Side-chain replacements in a minibinder against a Methylovulum PEP-CTERM sorting domain-containing protein

Target sequence: MFKPFKTVYTASVFTALMLLTPSSQAADFNYTFGGTVDSGLLLNETFSGSFSYSDLLLTHSGDESINLSTLSFNFLSTPFGLGDADITATADFLDGAFLGVNFSVGGFDPAFALVSGYGIGLLEAAYFSYDTRSGDSGLGSISYQQSNSVDEPVSIALFGIGLAGLGLSRRRAKNGWDQ

Starting binder, 64 residues: QRPLTDEEKKEFFAKLIELNKLLRKLYILAVNPDDDYEEEIEEIKQQGYQIPEEVLQEFQELRQ

Structure prediction before any mutation:
Amino acid sequence: MFKPFKTVYTASVFTALMLLTPSSQAADFNYTFGGTVDSGLLLNETFSGSFSYSDLLLTHSGDESINLSTLSFNFLSTPFGLGDADITATADFLDGAFLGVNFSVGGFDPAFALVSGYGIGLLEAAYFSYDTRSGDSGLGSISYQQSNSVDEPVSIALFGIGLAGLGLSRRRAKNGWDQ
Amino acid sequence: QRPLTDEEKKEFFAKLIELNKLLRKLYILAVNPDDDYEEEIEEIKQQGYQIPEEVLQEFQELRQ
């Protein structure tokens, strides 16, 4: 009789028991966030909110987007929730590290989005963007309740350059995308 | 230039979110040097996005 066989059997039983236990650690994770508009005519206006997601949706490996379970967002004394989203609201992750929320509302004035992070700085590159029916637009930085990071996004220029590039794409919106 | 309609704004923000995800994929290729980096740039452009030159410059510096 092999020692490895007894060890494997014991480990398998222990693993099976852990899989069968009700997981109180599978509860939704809850977050708050907020920020301030850094440009445009709405400069210095604030936004805030909260959201949750289920850890059961994460593999903790690679680039992942998971659906939010709940969302509450406030901007200009106006509340918003998941029912207001133009596309499914998600939380983004890279190897289990939170990168921010994607949430957009295009049917209101101002229209706005929360955009998850990319590149150097990852979560610190996450941002808020708005656009008014009068043609004003602006950006804002977001602070999520996961760390007291004083790291700036890689640069404020990367935010501006990204929106400037999409500003050129807005000139094409009347004609559609060339895809 | 005219203001965007509500439907155009919905499309604009959806594309903004998609571009950001594509740039994250490109960032991953930049920090893990791979032959697919230049191919990914061309794929993003073929989808009709404009990649800001300063972003490309930053990612190219990571590949050094």

All structures and binding effects here come from computation, and none has been measured.

1. Problem: The starting binder is the first template, the design each mutant must beat. Its Glu11, in helix 1, has no lasting contact with the target. Should we expect E11Q to leave binding intact or change it? Solution: Change it, for the worse, by prediction. Gln11 finds no lasting partner either, but the binder moves and its Arg24 loses a salt bridge to target Asp92. Removing the charge may act indirectly.

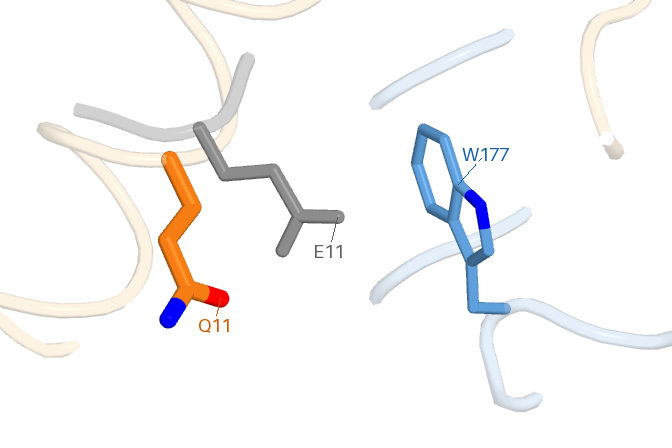
E11Q near target Trp177, with the old side chain gray, the new one orange and target residues blue. Each close-up shows one of several predicted models, with close polar atoms joined by dashes; the text goes by what most predictions agree on, which may be fewer bonds.

2. Problem: Binder Arg24, in helix 1, forms salt bridges with target Asp63 and Asp92, hydrogen-bonds to Ser116 and the Gly117 backbone, and touches Leu99 and Tyr118. Does R24M send predicted binding up, down or flat? Solution: Far down. The mutant cannot be placed reliably on the target. Methionine is long but uncharged and donates no side-chain hydrogen bonds, so it probably cannot anchor this acidic site.

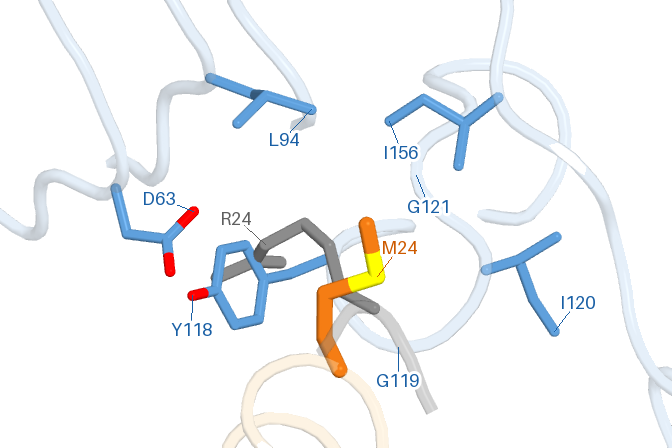
R24M with target Asp63, Leu94 and Tyr118.

3. Problem: Binder Lys10, in helix 1, lies against target Asp86 and Gly106. Does K10N gain or lose predicted affinity relative to the template? Solution: It loses a great deal. Asn10 keeps both neighbors and adds a hydrogen bond to the Gly106 backbone, but the binder shifts and its Arg24 lets go of target Gly117. A positive charge near Asp86 may be worth more than the new bond.

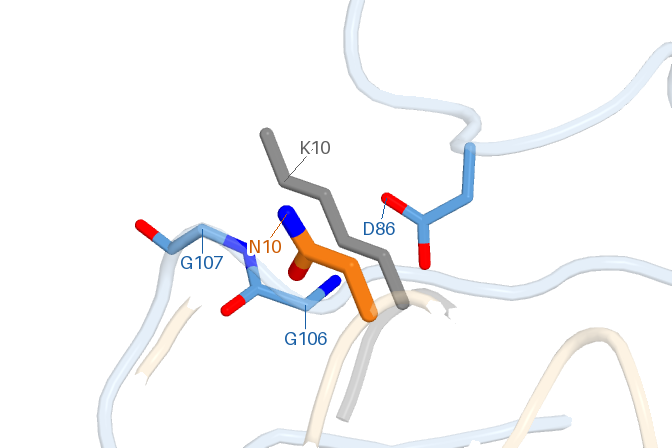
K10N with target Asp86, Gly106 and Gly107.

4. Problem: Binder Phe59, in helix 3, rests on target Tyr118 and Gly119. What does F59V do to predicted affinity? Solution: Reduces it. Val59 keeps no regular contact, and the binder settles differently. Valine is hydrophobic but probably too short to reach this loop.

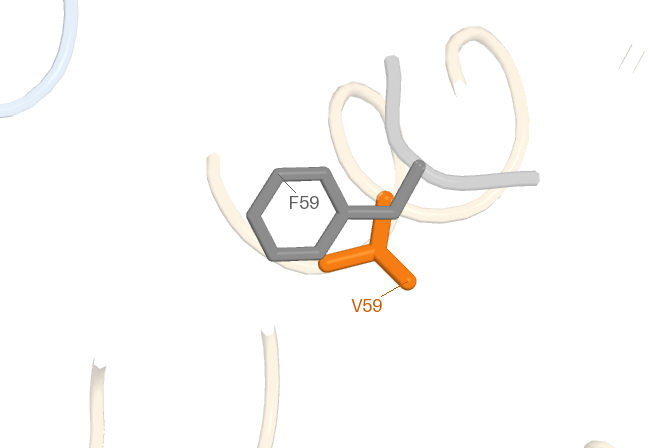
F59V, with the old binder overlaid on the new pose and no target residue near enough to draw.

5. Problem: Binder Tyr27, in helix 1, covers target Gly119 and Ile120. Would the binder be expected to bind better or worse after Y27F? Solution: Much worse, apparently. Phe27 touches the same pair, but binder Glu58 and Leu62 come away from Ile120. The hydroxyl may help seat the binder, though the local contacts do not show how.

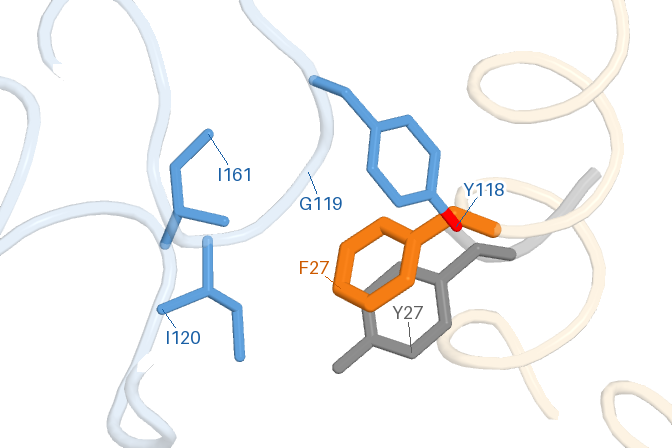
Y27F near target Tyr118, Gly119 and Ile120, with the old binder overlaid on the new pose.

6. Problem: Binder Leu16, in helix 1, touches target Leu166. If we introduce L16Q, does predicted binding go down? Solution: No, it goes up. In an adjusted pose, Gln16 hydrogen-bonds to target Tyr127 and Ser129 and lies against Tyr127 and Leu168. Its amide can pair with these strand hydroxyls as leucine cannot, which likely outweighs a few contacts lost elsewhere. This mutant becomes the template.

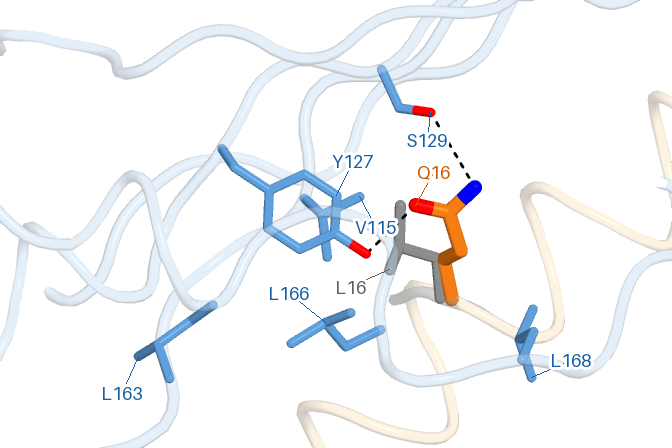
L16Q with target Tyr127, Ser129, Leu166 and Leu168.

7. Problem: Binder Leu23, in helix 1, leans on target Tyr118. Should L23K preserve predicted binding or alter it? Solution: Alter it, much for the worse. Lys23 still meets Tyr118, but binder Gln16 loses its bond to target Ser129 as the complex rearranges. A charged, flexible chain probably suits the aromatic ring less well than leucine.

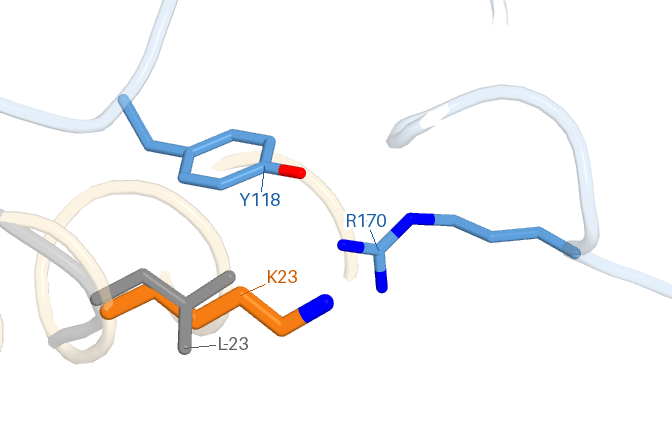
L23K with target Tyr118 and Arg170.

8. Problem: In this template, binder Phe59 touches target Tyr118. Up, down or flat: what is the prediction for F59Y? Solution: Down. Tyr59 contacts target Ile120 instead, and the bond from binder Gln16 to target Ser129 disappears. The added hydroxyl may steer the ring off Tyr118, so aromatic character alone seems insufficient.

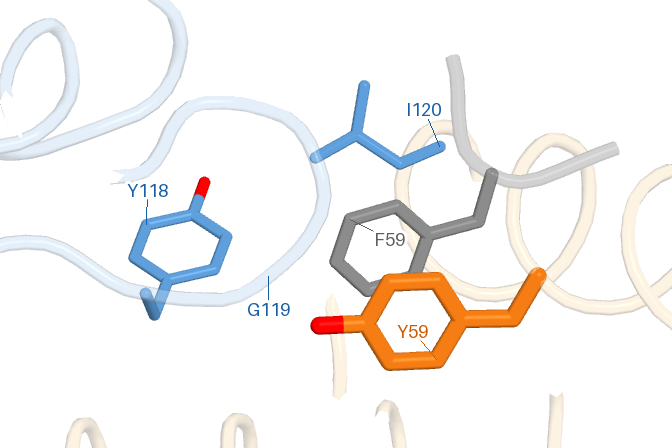
F59Y with target Tyr118, Gly119 and Ile120.

9. Problem: Binder Gln16 hydrogen-bonds to target Tyr127 and Ser129 and touches Leu168. Is Q16P expected to gain or lose affinity? Solution: It loses heavily. Pro16 only grazes target Val115, Tyr127 and Lys174. Proline cannot supply the side-chain hydrogen bonds and, lacking a backbone NH, may also distort helix 1.

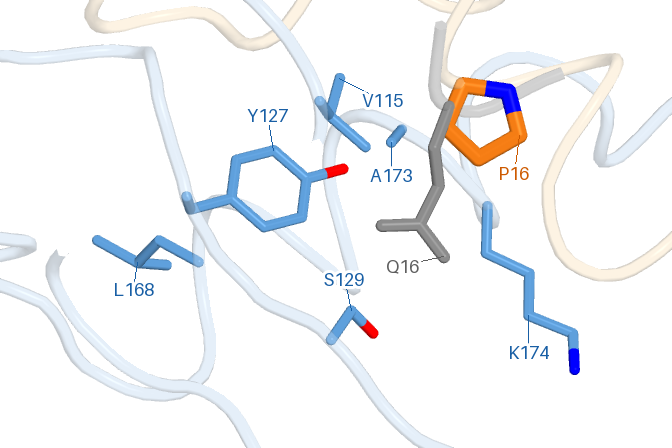
Q16P with target Val115, Tyr127, Ser129 and Lys174.

10. Problem: Binder Phe59 sits against target Tyr118. How does F59N affect predicted affinity? Solution: It reduces it sharply. Asn59 has no stable partner, and binder Gln16 again loses its bond to target Ser129. With valine and tyrosine also falling short, the position appears to prefer a large, wholly nonpolar side chain.

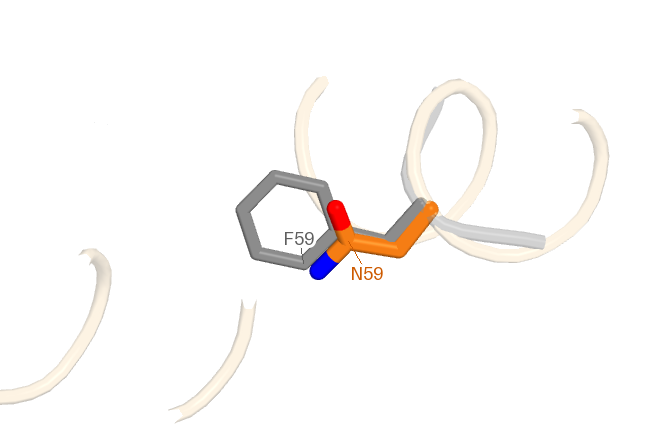
F59N, with the old binder overlaid on the new pose and no target residue within drawing distance.

11. Problem: Binder Asn20, in helix 1, touches target Val115 and hydrogen-bonds to the backbones of Ser116 and Ala125. Would predicted binding be better or worse after N20Q? Solution: Better. Gln20 retains all these contacts and also reaches target Tyr127. One extra methylene seems to improve packing while preserving the amide's bonds. The template now carries L16Q and N20Q.

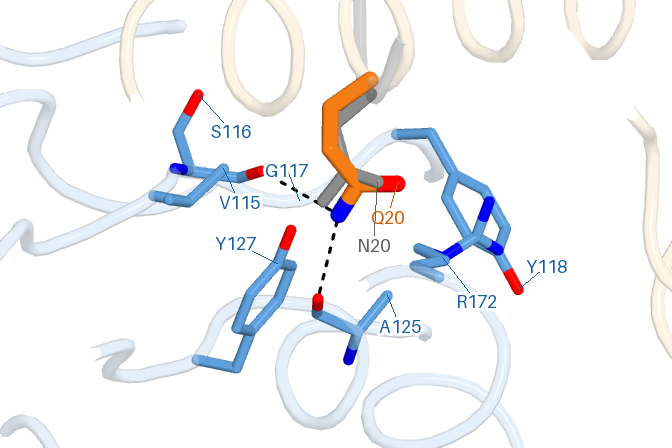
N20Q with target Val115, Ser116, Ala125 and Tyr127.

12. Problem: Binder Gln20 contacts target Val115 and Tyr127 and bonds to the Ser116 and Ala125 backbones. Does Q20D lower predicted binding? Solution: Yes, it drops steeply. Asp20 keeps only Val115, and binder Gln16 loses its bond to target Ser129. The similarly sized asparagine made both backbone bonds, so the likelier cause is the swap of an amide for a charged carboxylate, which cannot donate hydrogen bonds.

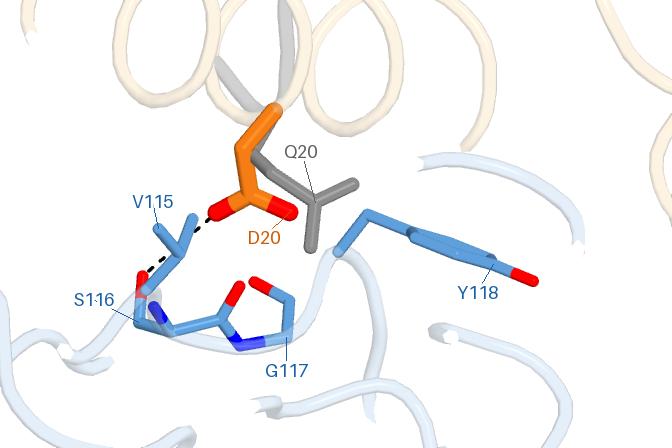
Q20D near target Val115, Ser116 and Tyr118, with the old binder overlaid on the new pose.

13. Problem: Binder Arg24 still bridges target Asp63 and Asp92 and bonds to Ser116 and Gly117. Should we expect binding to stay intact with R24Q, or change? Solution: The model has it changing greatly, for the worse, with no trustworthy arrangement of the complex. Glutamine can hydrogen-bond yet fares badly, as methionine did, suggesting that the site needs arginine's charge and reach.

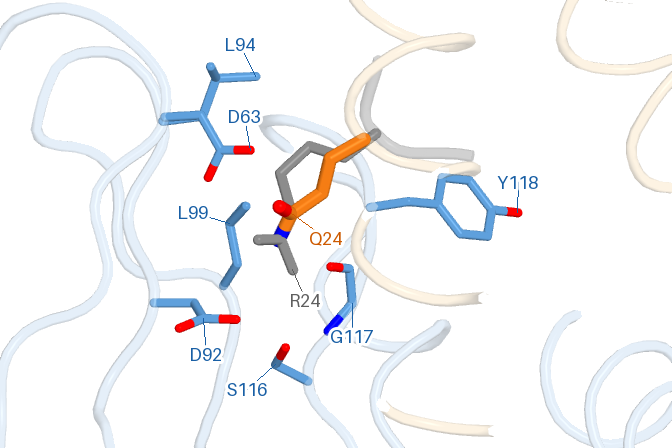
R24Q overlaid on the earlier design's pose, with target Asp63, Asp92, Ser116 and Gly117.

14. Problem: Binder Phe12, in helix 1, just brushes target Ser129 and Asp131. Is predicted binding up, down or flat with F12Y? Solution: About flat. The binder moves, and Tyr12 meets target Asp131, Leu168 and Arg171. These added contacts apparently bring no net benefit, and the template keeps Phe12.

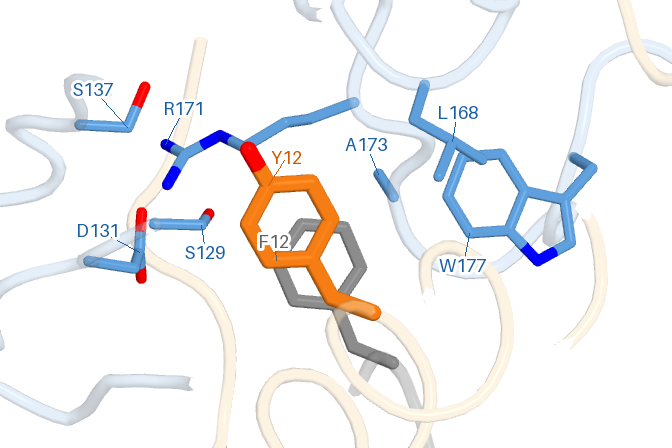
F12Y with target Ser129, Asp131, Leu168 and Arg171.

15. Problem: Binder Glu58, in helix 3, hydrogen-bonds to target Tyr118 and touches Leu122. Does E58S gain or lose predicted affinity? Solution: It loses by a wide margin. Ser58 holds neither partner, and the binder repositions. Serine is probably too short to tie helix 3 to this target loop.

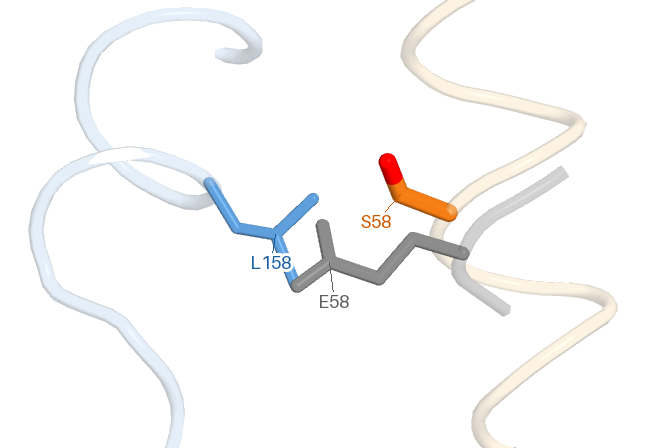
E58S near target Leu158, with the old binder overlaid on the new pose.

16. Problem: Binder Pro52, in the loop before helix 3, has no persistent target contact in this template. What is P52R predicted to do to affinity? Solution: Reduce it severely, leaving no dependable model of the complex. Contacts do not explain this. Proline's rigidity may help position helix 3.

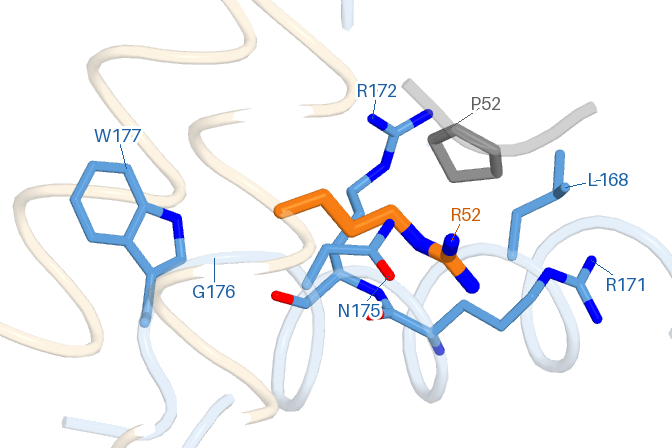
P52R overlaid on the earlier design's pose, with target Leu168, Arg171, Arg172 and Trp177.

17. Problem: Binder Glu54, in helix 3, makes no regular contact with the target. Would E54D be expected to bind better or worse? Solution: Neither; it should be similar. Asp54 also stays free of lasting contacts and keeps the negative charge, so its shorter length probably matters little. The template keeps Glu54.

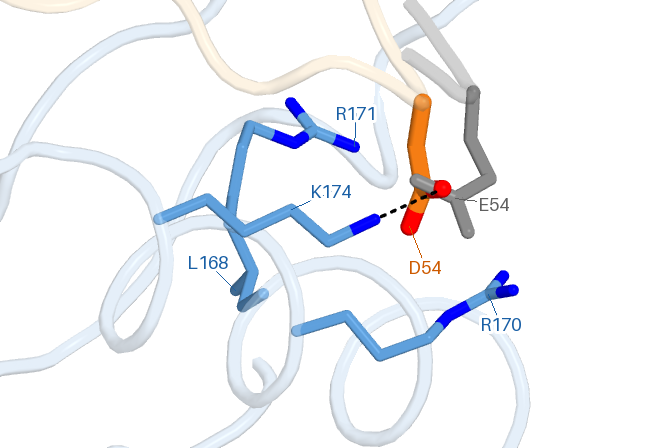
E54D with target Leu168, Arg170, Arg171 and Lys174.

The best design carries L16Q and N20Q, has a confidently modelled interface, and is predicted to bind far better than the starting binder.

Final sequence: QRPLTDEEKKEFFAKQIELQKLLRKLYILAVNPDDDYEEEIEEIKQQGYQIPEEVLQEFQELRQ

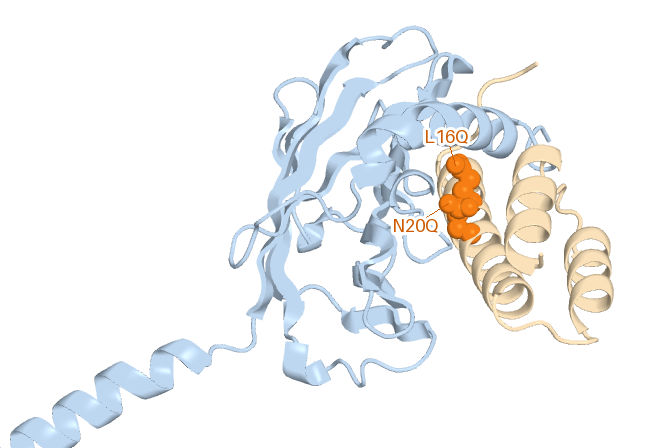
The final complex, with the target pale blue, the binder pale orange and the side chains that differ from the start as orange spheres.

Against this target, the predictions favor a helix anchored by binder Arg24 between target Asp63 and Asp92. They favor glutamine at binder position 16, bonding to target Tyr127 and Ser129, and at position 20, bonding to the Ser116 and Ala125 backbones. The target loop from Tyr118 to Leu122 is best served by binder Leu23, Tyr27 and Phe59 for packing, with Glu58 bonding to Tyr118. Binder Lys10 is preferred beside target Asp86. Binder Phe13 and Ile17 also lie on the target's strands, but no replacement tested them.

The predictions argue against neutralizing binder positions 10 or 24, putting proline at 16, aspartate at 20 or lysine at 23, shortening 58 or 59, removing the hydroxyl at 27, or adding one at 59. Conservative replacements at 12 and 54 appear tolerated, but binder Glu11 and Pro52 are best kept even though neither holds the target directly.